Client: The target is a bacterial cupin type-2 domain-containing protein. Its site is a patch of loops and neighboring strands, rich in aromatic side chains.

Target sequence: MAKVQVFHFTSNNGVPNNSALPVVVIEGAFSGVGADDICSRLEENGWTGTWTWSVFSYHHYHPNAHEALAVSAGAATLVLGGPGGKAVEVKAGDCLILPAGTGHKLEDDHGGFQVCGAYPPGLDQLETRRIEDGVADSVDRIARVPLPKTDPTTGGTGPLTERWSS

Starting minibinder: MKVKRVLGELLEIYEYPGLVQLNVEFNGKVYVAQGRIINDEIVLVNVQLAHGDPRNAVKYQITREELDEMIERAKTEGEVEIEIPEENQ

How should I read the outcomes?

Consultant: The structures and binding effects are all computed estimates, untested by experiment. Each candidate is built on the running best and compared with it.

Client: Binder loop residue P54 rests against target W51 and L126. If the P54I variant were made, would it lose grip?

Consultant: Yes, its predicted grip loosens sharply, and no reliable bound arrangement emerges. Proline's rigid ring may shape this loop.

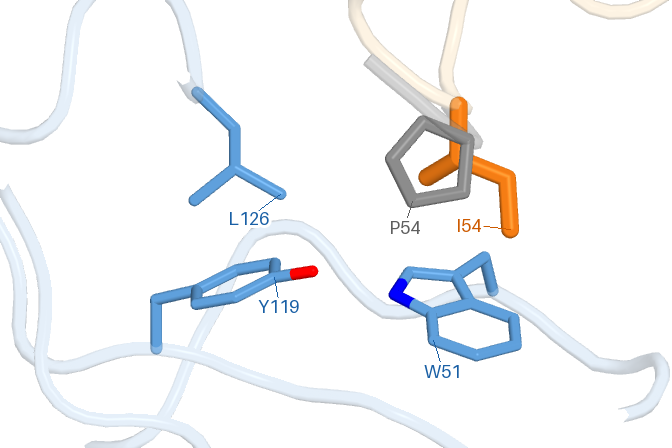
P54I overlaid on the earlier pose, with the old side chain gray, the new orange, and target W51, Y119 and L126 blue. Throughout, dashed lines are the polar contacts of just the one model drawn; the text follows the consensus of the predictions, so the two can differ.

Client: Binder Q48 touches target F56, while binder H51 hydrogen-bonds to target D133 and, backbone to backbone, T128. Does binding rise after Q48F with H51Y?

Consultant: No, predicted binding falls steeply. The binder's placement becomes uncertain, and this pair alone cannot assign blame.

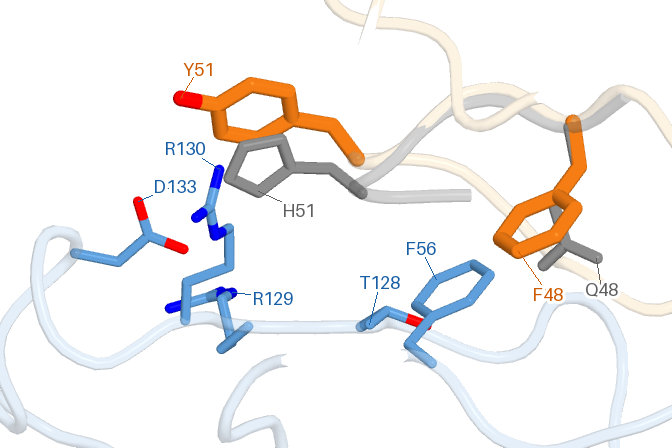
Q48F and H51Y overlaid on the earlier pose, near target F56, T128, R130 and D133.

Client: Binder R36 lies against target W53 and Q114 and hydrogen-bonds to F113's backbone. Any benefit from R36H?

Consultant: None, it's a large predicted liability. Histidine keeps only the W53 contact, probably lacking arginine's reach.

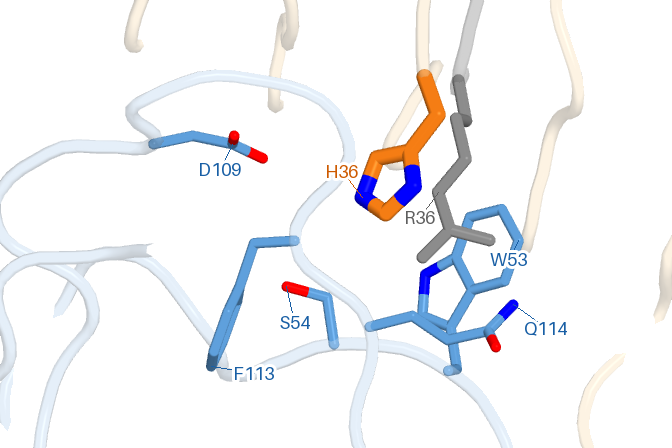
R36H beside target W53, F113 and Q114.

Client: Binder N46, on strand 4, also meets target W53. Any penalty from N46R?

Consultant: Yes, a heavy predicted penalty. Arginine still touches W53, but binder Q34 and K59 lose their hydrogen bonds to the target backbone at V55 and T52. The longer side chain may displace the sheet.

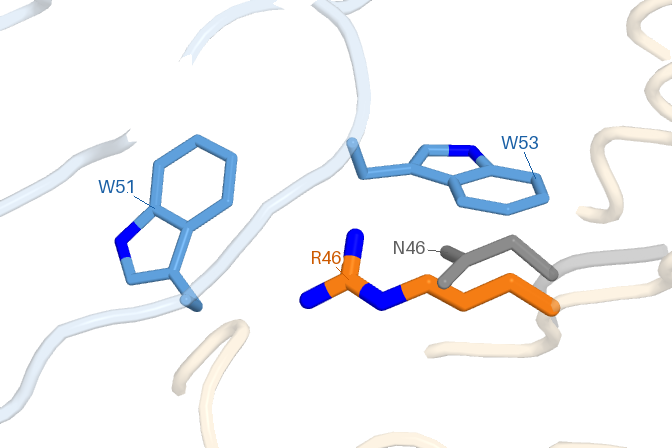
N46R with target W51 and W53.

Client: Binder L19 grazes target S54, L106 and D109, while binder D53 contacts target L126 and hydrogen-bonds to its backbone. Would L19V with D53T lose grip?

Consultant: Yes, the modeled grip loosens greatly, leaving no dependable placement. Losing aspartate's bond could matter, but neither swap is isolated.

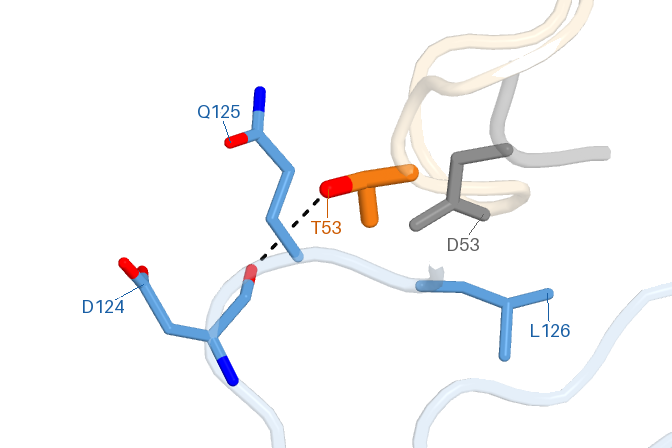
D53T near target D124, Q125 and L126.

Client: Binder A50 hydrogen-bonds through its backbone to target Y58. Does binding rise after A50L?

Consultant: No, it is predicted to fall a long way, with no convincing complex. Leucine may crowd the start of this loop.

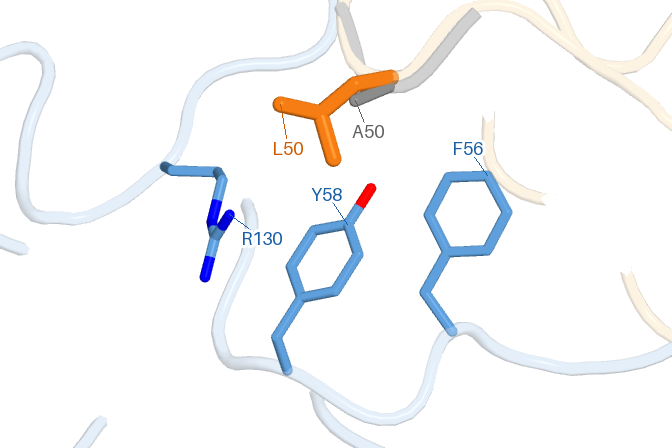
A50L with target F56, Y58 and R130.

Client: Back to binder H51, partner of target T128 and D133. Any benefit from H51Y alone?

Consultant: None, it's a major predicted liability even without Q48F. The docking is again uncertain, perhaps because tyrosine's larger ring fits poorly.

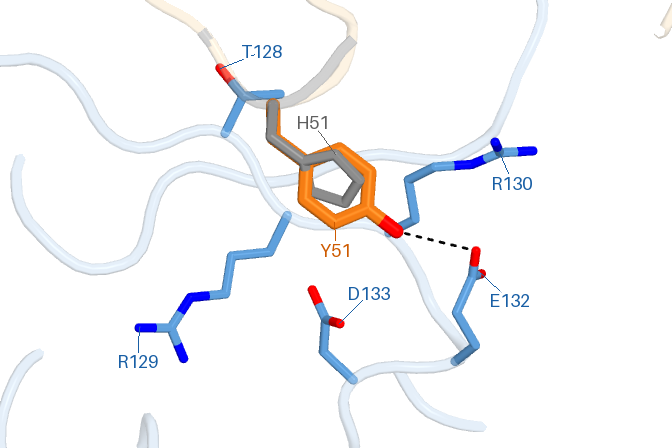
H51Y near target T128, R130 and D133.

Client: Binder N23, on strand 2, only brushes target Y58. Any penalty from N23H?

Consultant: Yes, a large computed penalty. Histidine settles against Y58, and binder Q21 and H51 gain contact with target F56 and R130. However, binder Q34 and K59 again lose their bonds to the target backbone, which may outweigh the added packing.

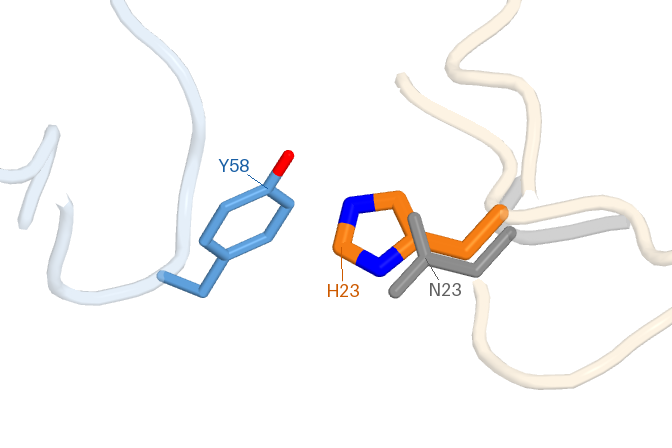
N23H beside target Y58.

Client: Binder Q21 hydrogen-bonds to target S57. Binder R55 lies along target G49 and W51 and bonds to D124's backbone. Would Q21V with R55T lose grip?

Consultant: Yes, its expected grip is far looser, with no trustworthy pose. These shorter side chains probably cannot reach the old partners, though their effects can't be separated.

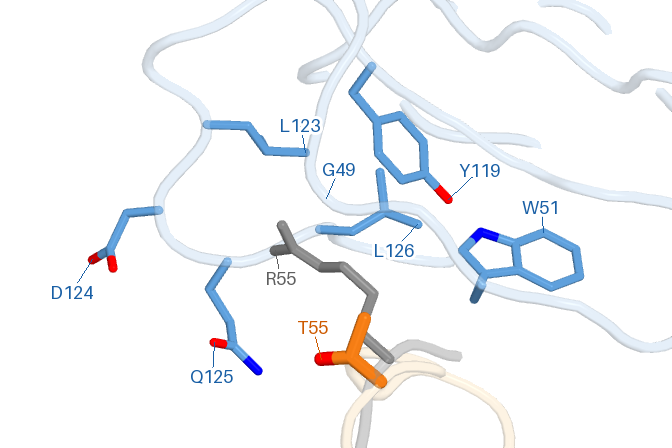
R55T overlaid on the earlier pose, near target G49, W51 and D124.

Client: Binder loop residue P17 skims target D109 and G111. Does binding rise after P17S?

Consultant: Yes, predicted binding rises, and this becomes the running best. Serine skims the same residues, while elsewhere binder E12 gains a salt bridge to target R130. A more flexible turn might let the sheet settle, but the local contacts don't explain the gain.

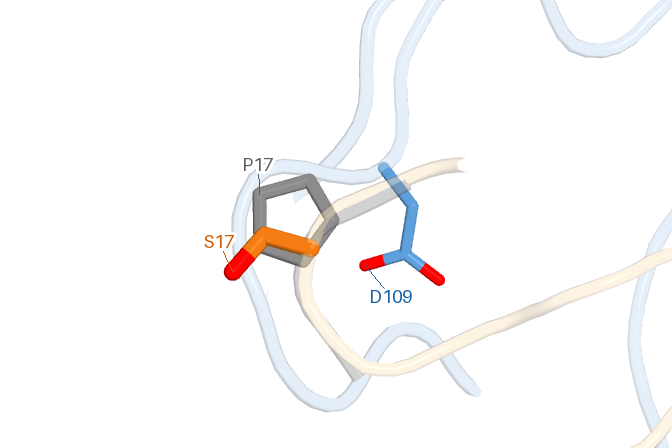
P17S near target D109.

Client: Binder G52 hydrogen-bonds through its backbone to target T128. Any benefit from G52I?

Consultant: None, it's a severe predicted liability, and the binder finds no clear seat. The loop may need glycine's small size or unusual backbone angles.

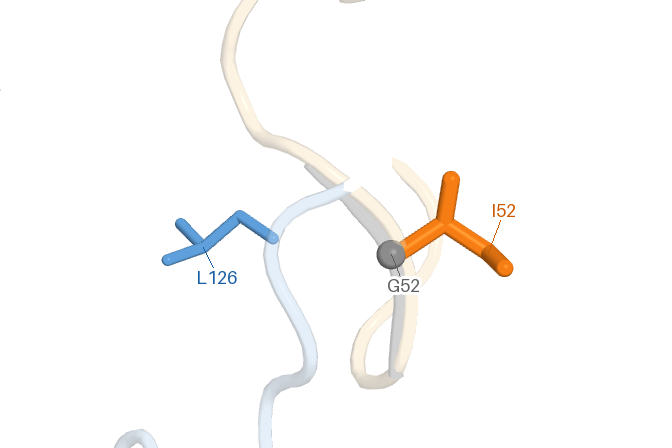
G52I beside target L126.

Client: Binder V30, on strand 3, has no consistent target contact. Any penalty from V30E?

Consultant: None, it's a predicted bonus, and it joins P17S in the running best. Glutamate forms a salt bridge with target R130, so an idle position likely becomes useful by supplying a complementary charge.

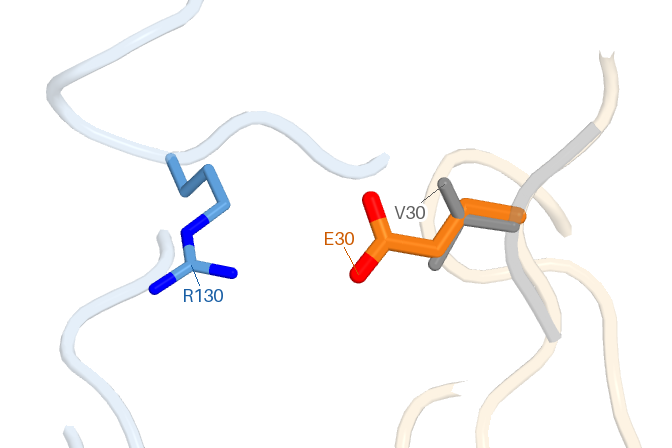
V30E with target R130.

Client: Nearby, binder V32 nestles against target F56 and Y58. Would V32I lose grip?

Consultant: Yes, its modeled grip loosens markedly. Isoleucine touches the same rings, and binder A50 regains its earlier bond to Y58. But binder E12 loses its bridge to target R130, and binder Y16 and N56 lose hydrogen bonds to target L106 and Q125. Even one extra carbon may shift a snug interface.

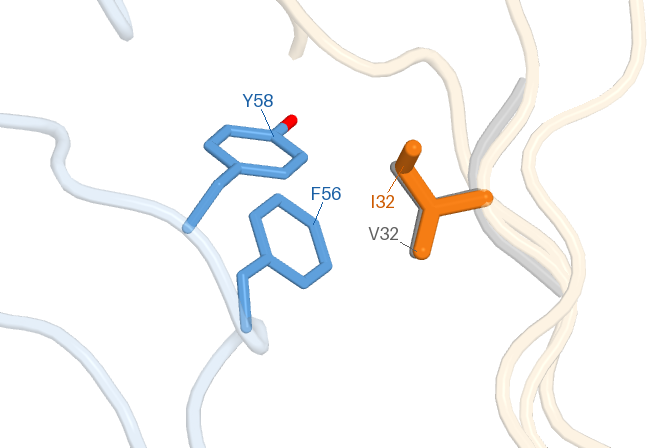
V32I against target F56 and Y58.

Client: Binder Q21, on strand 2, bonds to target S57's side chain and backbone. Does binding rise after Q21E?

Consultant: No, predicted binding stays about flat, so the swap isn't kept. Glutamate preserves those bonds, plausibly because it shares glutamine's shape. Binder A50's bond returns, while binder E12's bridge and some of binder Y16's contacts disappear.

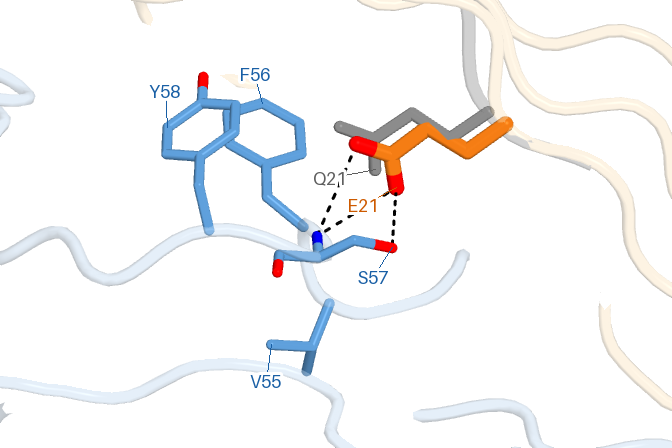
Q21E with target V55, F56, S57 and Y58.

Client: Binder E87, in the tail, makes no lasting target contact. Any benefit from E87N?

Consultant: No predicted benefit, no harm. Asparagine doesn't engage the target either, and the running best stands.

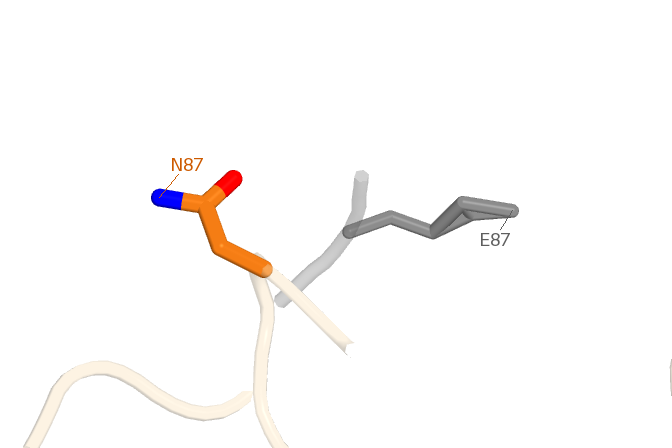
E87N, with no target residue close enough to draw.

Client: Binder N46 touches target W53, and binder R55 engages target G49, W51 and D124. Any penalty from N46I with R55M?

Consultant: Yes, a steep predicted penalty, with no credible docking. Methionine cannot donate arginine's hydrogen bond, although either swap could be responsible.

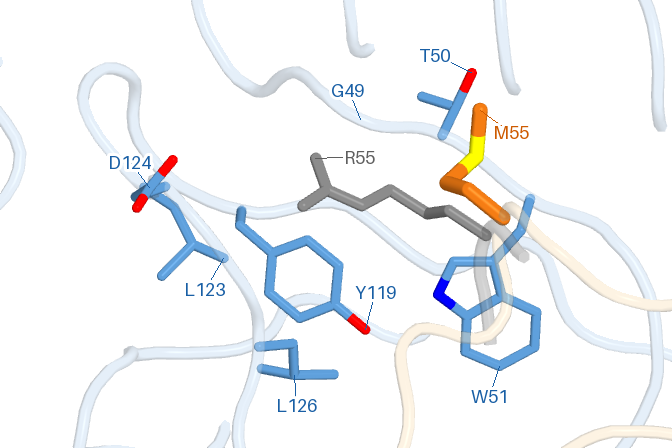
R55M near target G49, W51 and D124.

Client: Binder Y16 hydrogen-bonds to target S57 and L106 and also touches D108 and D109. Binder H51 bonds to target T128 and D133. Would Y16H with H51T lose grip?

Consultant: No, its predicted grip tightens, and both swaps enter the running best. Histidine keeps the S57 bond and packing against L106 and D109. Threonine keeps the T128 backbone bond but drops D133, and binder L19 now leans on target D109. Smaller side chains may seat more comfortably, but neither swap earns the credit alone.

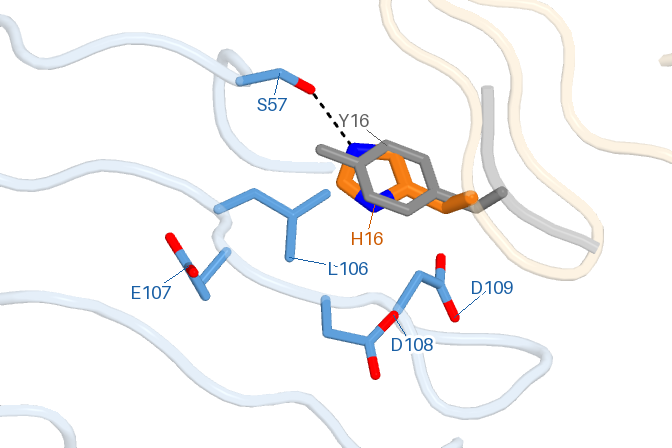
Y16H with target S57, L106, D108 and D109.

Client: On strand 4, binder L44 meets target W53, and binder Q48 meets target F56. Does binding rise after L44F with Q48I?

Consultant: No, predicted binding falls. Both keep their partners, but binder N56 loses its bond to target Q125. Greasier side chains apparently don't ensure a better fit against these rings, though each swap's share is unknown.

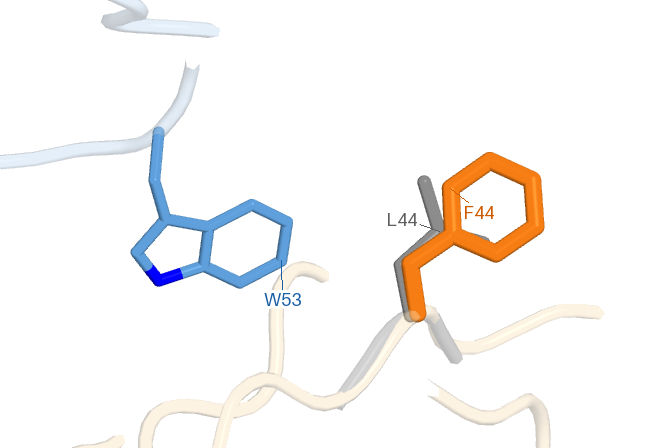
L44F beside target W53.

Client: Which design is best overall?

Consultant: The one carrying Y16H, P17S, V30E and H51T. It is predicted to bind far better than the start, with a confidently modeled interface.

Final sequence: MKVKRVLGELLEIYEHSGLVQLNVEFNGKEYVAQGRIINDEIVLVNVQLATGDPRNAVKYQITREELDEMIERAKTEGEVEIEIPEENQ

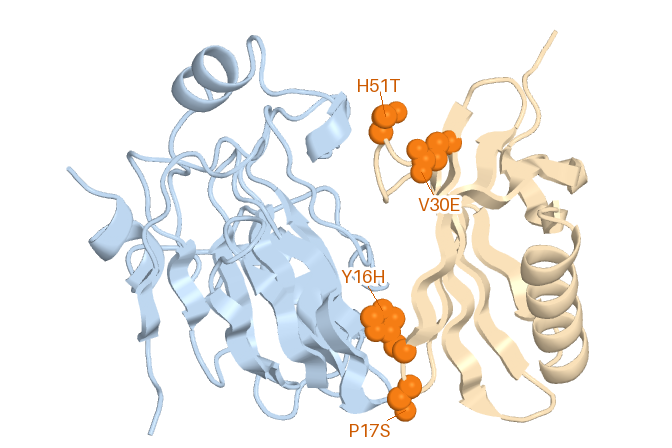
The final complex, with the target pale blue, the binder pale orange and the changed side chains as orange spheres.

Client: What does this target want from a binder?

Consultant: The predictions favor a closely fitted sheet over target W53, F56 and Y58, using the binder's modest hydrophobic V32 and L44, polar N46 and Q48, and long R36. Binder Q34 and K59 should keep their bonds to the target backbone. Target S57 suits glutamine or glutamate at binder position 21, and target R130 suits glutamates at 12 and 30.

In the binder's loops, they favor serine at 17 and retaining G52, D53, P54, R55 and N56, which supply shape and hydrogen bonds along target W51 and D124 to T128. Binder H16 and T51 are favored as a pair.

They argue against shortening binder R36 or adding bulk at binder positions 23, 32, 46 and 50 to 52. A larger side chain can keep or add packing locally while costing polar contacts elsewhere.